# An antibody Fv against TusB

The target is the sulfurtransferase complex subunit TusB from a Thorarchaeota archaeon: MKVVLVKVLIWISDECKSLFEVVDGIKKSGNEVGLLLVQDGVFQADKGNPCSKGVMKLGVPVYAARPHVQERGLEGRLTPGVSLVDFGDMVDLAMDKYEMIVSL

The starting Fv, with its heavy and light variable domains: VH: EVKLEESGGGLVQPGGSMKLSCVASGIAVSKNFTSWVRQSPEKGLEWVAEIWPAKHGSATHYAASVKGRFTISRDDSKSSVYLQMNNLRPEDTGIYYCTTDDGDYLDKYYWGQGTSLTVSS VL: DIVLTQSPASLAVSLGQRATISCRASESFNYNSANIINWFQQRPGQPPKLLIYASSLRGSGVPARFSGSGSGTDFSLNIHPMEEDDTAMYFCQQDFFPPITFGGGTKLEIK

Predicted starting complex, target first:
Amino acid sequence: MKVVLVKVLIWISDECKSLFEVVDGIKKSGNEVGLLLVQDGVFQADKGNPCSKGVMKLGVPVYAARPHVQERGLEGRLTPGVSLVDFGDMVDLAMDKYEMIVSL
Amino acid sequence: EVKLEESGGGLVQPGGSMKLSCVASGIAVSKNFTSWVRQSPEKGLEWVAEIWPAKHGSATHYAASVKGRFTISRDDSKSSVYLQMNNLRPEDTGIYYCTTDDGDYLDKYYWGQGTSLTVSS
Amino acid sequence: DIVLTQSPASLAVSLGQRATISCRASESFNYNSANIINWFQQRPGQPPKLLIYASSLRGSGVPARFSGSGSGTDFSLNIHPMEEDDTAMYFCQQDFFPPITFGGGTKLEIK
């Protein structure tokens, strides 16, 4: 029986960043992981960006800040399965849904 | 236990067509990244085509050498992935493997036993 | 496309000694992250099998004598101590930045 130990939210602002080793390690330790894409990090949710495959292969919830997506003209281009969130939703993720926040 | 079983290979003349099948058990093909990879003495391992999980739009991608001639598809009800190959060339000769990558964990990367394709006059 | 260059193409190693196989990527995959390199073992007459993932993590059931390392564009697979069953082809692969690419392979055998 596997018990979820900690719910970790990772904030990502880099356009193309590999997190495979970190996310795999956290998941295999029995923790939950979510990714919050902010600023230029939202380009990792662009279905035309080659780096989006890597993000989707992590197999965790992926959230993208709607204001940052809109500012970059990406609203119609997001990879299916990415959740758009407003700033209020981001506060709920950081304060309520997840227990540990890691900025990478 | 995850098992991938390819079938449909054989001998075909240049210009011909062939359809390969990959039947999966122990996984849901709709949740995985599934690829065809071929192997020949001349080129080693060469990626051919990929189909993405359904939750990511089942997007398909092809190597430049096969684009326009090959079509990858998936039938979730049959736990199967297919490769339709048209206008075959001698350079397409090789062993074709079905590979799958679990969408949840990076260490769950599986290969089938392969099916042999020979394109020769 | 990311080109992976393996060296050597062929390597003979005495039982109990260290085998080292190199894989070099033609470019870094992104700005600030380690590249993701997988290593596969292919024994004669068998399909490839995952050995190392994420450049340094062992696949399920893989003995500790196999280790991977590297960053940027330079990666290596180490086997120490070399055992008879390790005679095989070894391939590096990247599956992070499309299209998927493989190294040319290294034939490893007992000296």

Binder residues carry H: or L: and are numbered sequentially along each chain; target residues have no prefix. The site spans a helical stretch from F20 to K28, another from S52 to L58, and loops around S18, P50 and P80. Its lysines K27, K28, K53 and K57 lie among hydrophobic residues such as F20 and M56. All structures and binding effects here are computed estimates that await experimental testing.

Each step mutates the baseline, the best design so far.

## Aromatic contacts and loop edges

Step 1. The H:F33V, L:F96L variant is predicted to engage the target less strongly than the starting design. In the baseline, H:F33 of CDR-H1 rests against K53, M56 and K57, while L:F96 of CDR-L3 covers S18, F20 and G54. The smaller aliphatic side chains may fill these spaces less well than rings, but the variant has no reliable pose to confirm it. Both phenylalanines stay.

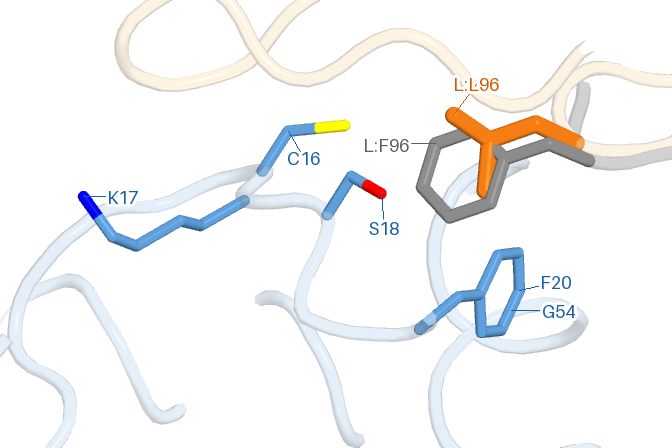
L:F96L laid onto the earlier pose, with the old side chain gray, the new one orange, and target residues including S18, F20 and G54 blue. Throughout, dashed lines are the polar contacts of just the one model drawn; the discussion ignores those that don't recur across predictions.

Step 2. With H:G103S and H:D104L in CDR-H3, the modelled complex binds less tightly than the baseline. The original residues use their backbones: H:G103 hydrogen-bonds to the backbone of G59, and H:D104 to K27. Losing glycine's flexibility or replacing a charge with leucine could alter the loop, though the new geometry is uncertain. Neither mutation is kept.

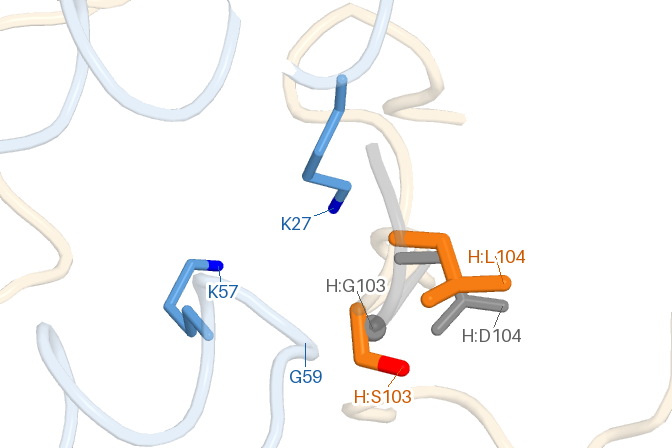
H:G103S and H:D104L beside target K27, K57 and G59.

Step 3. L:Y31A and L:N32V in CDR-L1 give a variant expected to associate more readily than the baseline. L:Y31 only grazes C16, as L:N32 does K17, and neither replacement holds a steady contact. Elsewhere, H:W52 gains packing against M56. Trimming a marginal loop may let the Fv settle differently, but the local contacts do not explain the gain. Both mutations enter the baseline.

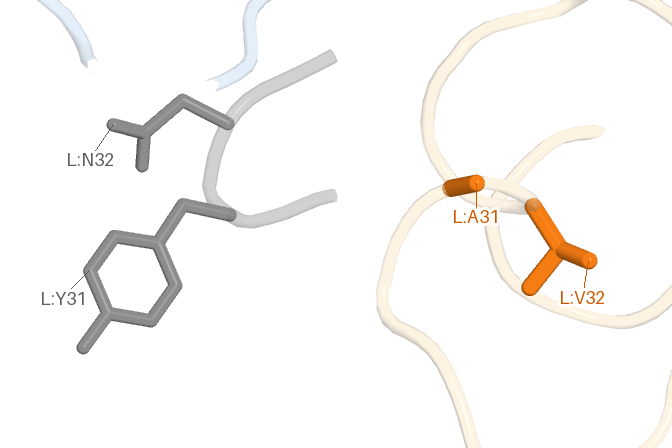
L:Y31A and L:N32V, with the old binder laid onto the new pose and no target residue near enough to draw.

## Around K53 and K57

Step 4. Following H:E50Y, H:G103V and L:A34L, predicted affinity falls sharply. In the baseline, H:E50 of CDR-H2 forms a salt bridge with K53, H:G103 bonds to G59, and L:A34 of CDR-L1 sits against S18. Tyrosine removes the charge facing K53, and every replacement adds bulk. With no dependable pose, these possible causes cannot be separated. The baseline stands.

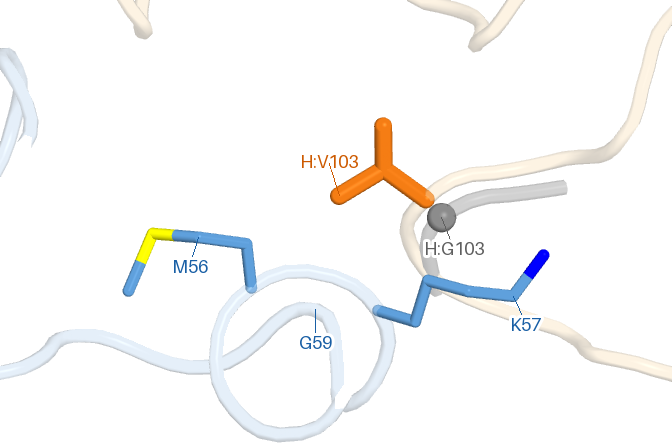
H:G103V near target M56, K57 and G59.

Step 5. The H:F33L, H:G57S variant is computed to engage the target far less strongly and is dropped. Leucine replaces the ring lying against K53, M56 and K57, while serine replaces a CDR-H2 glycine that brushes P80. The new contacts are unresolved. As in step 1, the result fits a preference for a flat aromatic surface at H:F33, although the glycine may matter too.

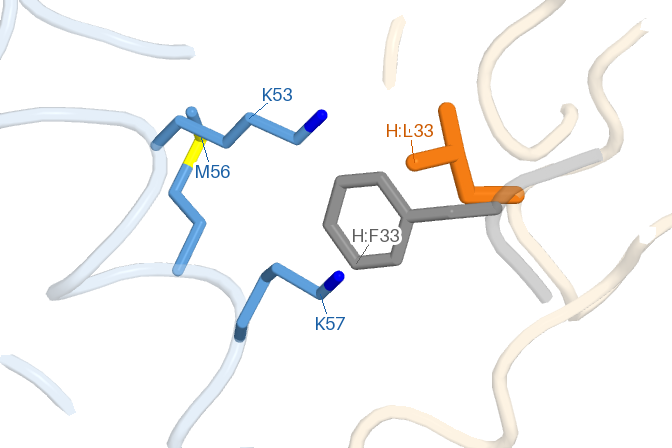
H:F33L laid onto the earlier pose, with target K53, M56 and K57.

Step 6. The complex carrying H:Y105F and L:D95Y is predicted to bind much less tightly. H:Y105 of CDR-H3 only skims K27 and K28, whereas L:D95 of CDR-L3 forms salt bridges with K53 and K57. Putting a large neutral ring between those lysines seems more disruptive than removing a peripheral hydroxyl, but no trustworthy pose tests this inference. The pair is discarded.

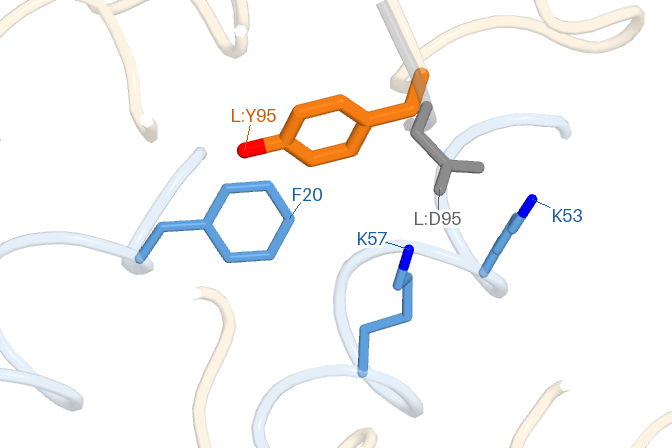
L:D95Y laid onto the earlier pose, with target F20, K53 and K57.

Step 7. Combining L:D95Y with L:F97Y yields a variant expected to associate far less readily. The acid facing K53 and K57 is again removed, and a hydroxyl is added to the CDR-L3 ring that meets C16, P50 and C51. The variant cannot be placed with confidence. Its shared mutation with step 6 casts suspicion on L:D95Y without isolating it, and the baseline is unchanged.

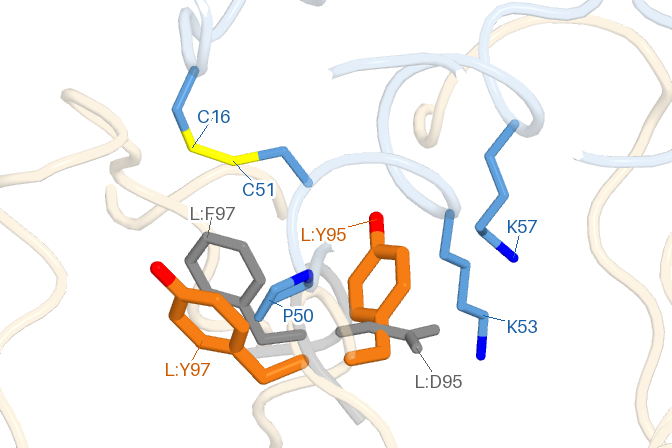
L:F97Y and L:D95Y with target C16, P50, C51, K53 and K57.

Step 8. After H:F33L, L:Y53F and L:P98S, computed affinity decreases greatly. Besides losing the H:F33 ring, the binder loses the hydroxyl of framework residue L:Y53, which hydrogen-bonds to D24 and K28, and the CDR-L3 proline resting on K53. Any of these could contribute, and no clear binding mode emerges. None is retained.

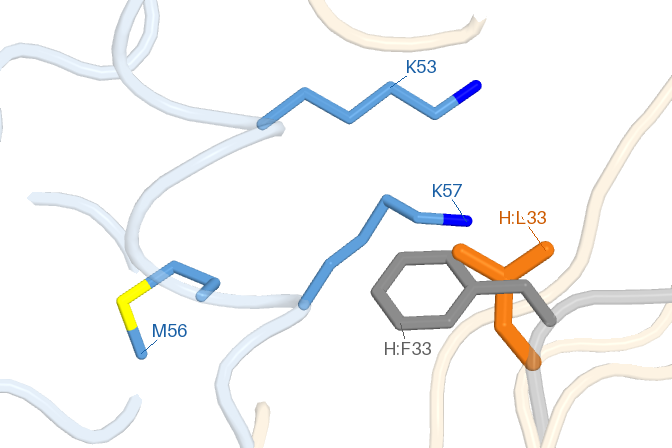
H:F33L beside target K53, M56 and K57.

## CDR-H3 and the light-chain loops

Step 9. The H:D104W, L:I36L variant is predicted to engage the target far less strongly than the baseline. H:D104 reaches K27 through its backbone, and L:I36 of CDR-L1 lies against F20. Tryptophan may be too bulky for the loop, or leucine's different branching may fit F20 poorly; the pose is too uncertain to decide. Both are set aside.

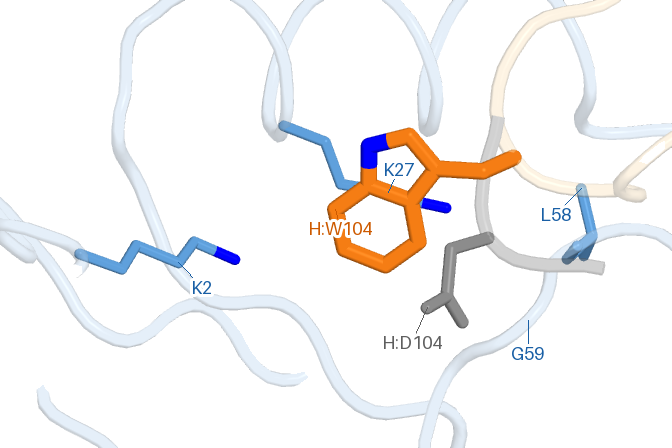
H:D104W with target K2, K27, L58 and G59.

Step 10. With H:E50Y, H:D101E and H:Y105K, the modelled complex binds much less tightly. The H:E50 salt bridge to K53 becomes impossible, the CDR-H3 acid paired with K57 grows longer, and a positive charge replaces the tyrosine near K27 and K28. No reliable structure results. H:E50Y is a plausible cause because it also appears in step 4. The baseline holds.

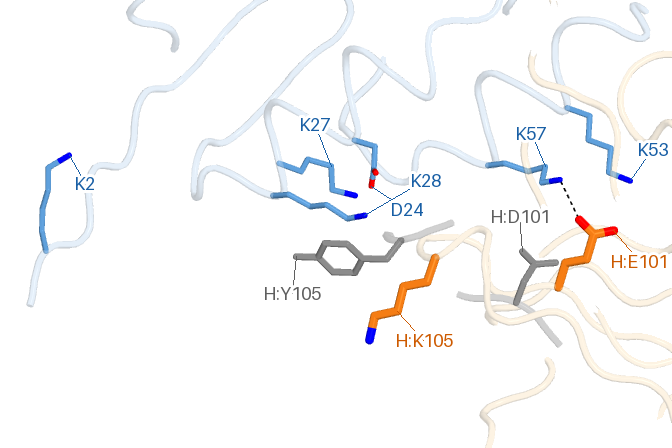
H:D101E and H:Y105K among target residues including K27, K28, K53 and K57.

Step 11. H:G57S with L:A34G is expected to make the binder associate less readily. Glycine removes the methyl group that L:A34 sets against S18, while serine may restrict the CDR-H2 backbone near P80. Both explanations are tentative, since the variant's placement is unsettled. Neither mutation carries forward.

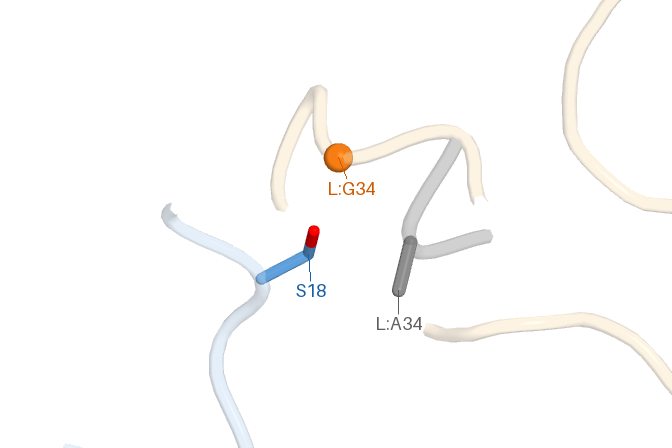
L:A34G laid onto the earlier pose, next to target S18.

Step 12. Following H:Y105R and L:P98E, predicted affinity increases greatly. H:R105 makes no steady contact, giving up tyrosine's faint touch on K27 and K28. L:E98 trades proline's packing on K53 for a backbone-to-backbone hydrogen bond with P50. Unlike proline, glutamate has a backbone NH to donate, so any benefit may owe more to its main chain than its charge.

The wider interface also shifts. Packing appears between H:E50 and K53, H:W52 and T79, and H:D101 and K57. The H:D101–K57 and L:D95–K53 salt bridges disappear, as does the H:G103–G59 bond, suggesting that these are dispensable. Both mutations join the baseline, and neither can take sole credit.

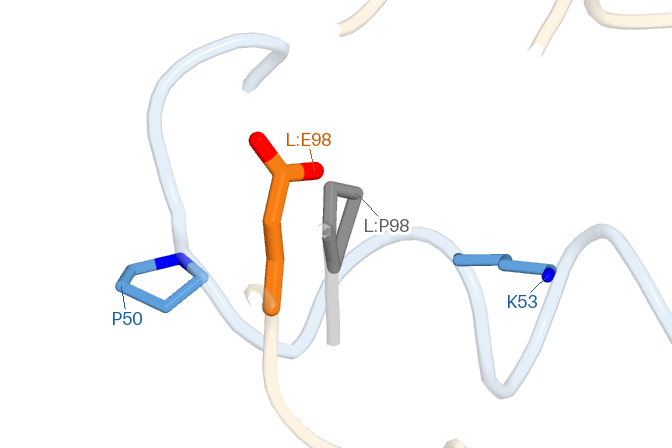
L:P98E with target P50 and K53.

Step 13. The H:D104P, L:S33G, L:N35S variant is computed to engage the target more strongly. Proline preserves the backbone hydrogen bond to K27 and may stiffen CDR-H3 in a way that leucine and tryptophan cannot. In CDR-L1, L:G33 gives up a glancing contact with S18, while L:S35 keeps asparagine's hydrogen bond to E21 and adds one from its backbone to S18. L:L57 of CDR-L2 also comes to rest on E21. Smaller residues may let CDR-L1 sit closer. The set becomes the baseline.

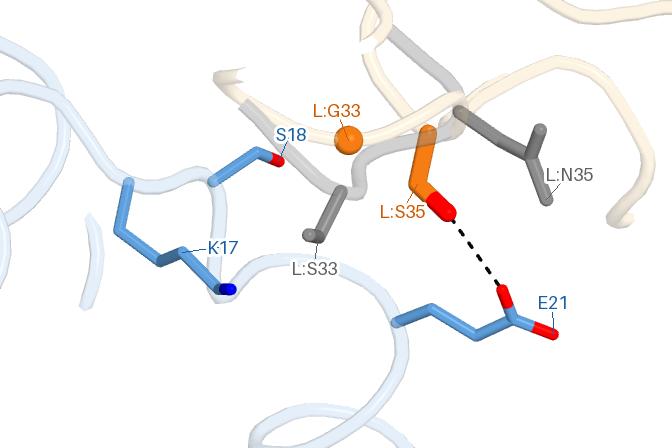
L:N35S and L:S33G with target K17, S18 and E21.

## CDR-H2 and the light-chain flank

Step 14. The complex with H:H56N and L:S55A is predicted to bind less tightly. In CDR-H2, asparagine retains histidine's packing on M56 and T79 and its hydrogen bond to the P80 backbone. In CDR-L2, neither L:S55 nor L:A55 steadily contacts the target. The cost may be indirect: L:V32 shifts its packing from C16 to S18, and L:S35 loses its bonds to S18 and E21. The baseline remains.

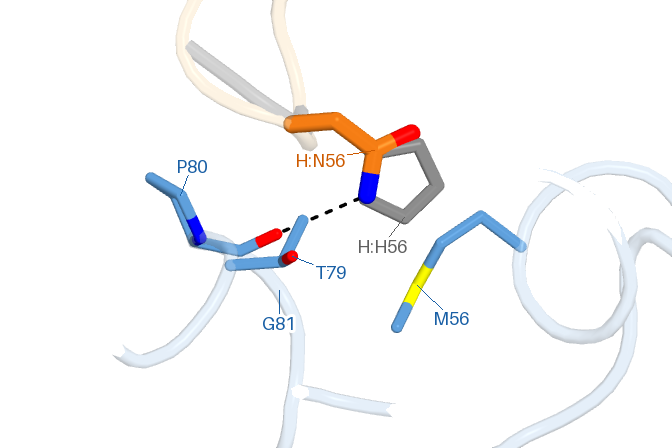
H:H56N with target M56, T79, P80 and G81.

Step 15. H:H56N, L:F29L and L:A34I produce a variant expected to associate far less readily. Here H:N56 still bonds to P80 but no longer rests on M56 or T79. The mutated CDR-L1 positions lack steady target contacts before and after, yet L:V32 leaves C16 and L:S35 loses its backbone bond to S18, hinting at a reshaped loop. The H:D107 salt bridge with K28 also breaks. The mutations are dropped.

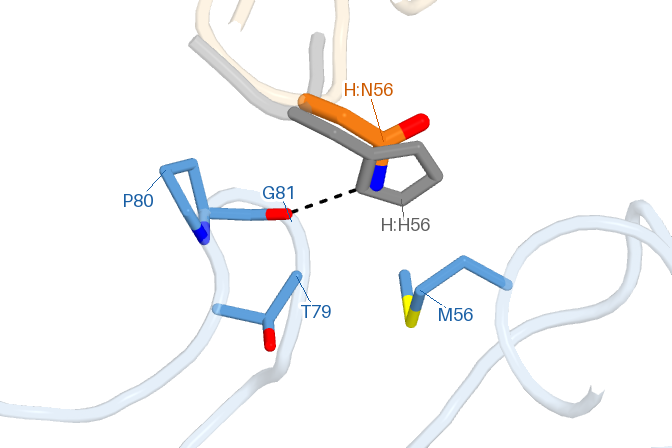
H:H56N alongside target M56 and the T79, P80 and G81 segment.

Step 16. With H:K55R, L:N30H and L:Y53F, computed affinity decreases from the baseline. In CDR-H2, arginine extends lysine's light contact with P80 and G81 to M56 and G59, while L:N30H in CDR-L1 stays without a steady partner. L:F53 loses tyrosine's hydrogen bonds to D24 and K28 and its packing on D24, merely grazing F20. L:V32 again moves from C16 to S18, and the L:S35–S18 and L:L57–E21 contacts vanish. The missing hydroxyl is a likely contributor, though not isolated. The set is not kept.

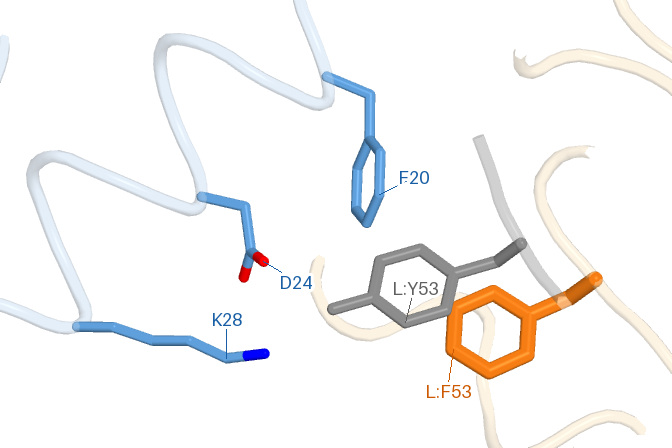
L:Y53F with target F20, D24 and K28.

## The whole interface

The best design is that of step 13, predicted to bind far more strongly than the start. It carries H:D104P, H:Y105R, L:Y31A, L:N32V, L:S33G, L:N35S and L:P98E.

Its sequence: VH: EVKLEESGGGLVQPGGSMKLSCVASGIAVSKNFTSWVRQSPEKGLEWVAEIWPAKHGSATHYAASVKGRFTISRDDSKSSVYLQMNNLRPEDTGIYYCTTDDGPRLDKYYWGQGTSLTVSS VL: DIVLTQSPASLAVSLGQRATISCRASESFNAVGASIINWFQQRPGQPPKLLIYASSLRGSGVPARFSGSGSGTDFSLNIHPMEEDDTAMYFCQQDFFEPITFGGGTKLEIK

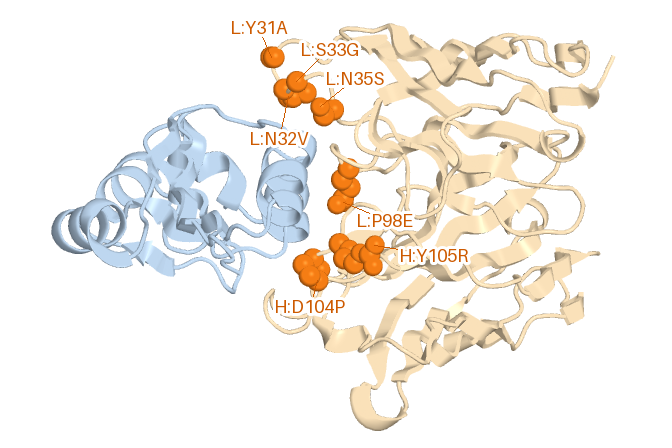
The final complex, with the target pale blue, the binder pale orange, and side chains that differ from the start as orange spheres.

The predictions favor aromatic packing surrounded by well-placed acids. H:F33 and H:W52 cover K53 and M56, H:H56 reaches the P80 loop, and L:F96 and L:F97 cover C16 and C51, with hydrophobic H:L106 against F20 and L58. H:E50, L:D95 and H:D107 pair with K53, K57 and K28, respectively. Tyrosines supply hydrogen bonds, from L:Y53 to D24 and K28 and from H:Y109 to K57.

At the edges, the predictions favor compact CDR-L1 residues and backbone hydrogen bonds: L:V32 and L:S35 to S18, L:E98 to P50, and H:P104 to K27. They disfavor combinations that shrink the central rings, replace H:E50 or L:D95 with tyrosine, remove the L:Y53 hydroxyl, or substitute H:H56, H:G57 or H:G103. Because every step changes several residues, each single-position preference remains an inference.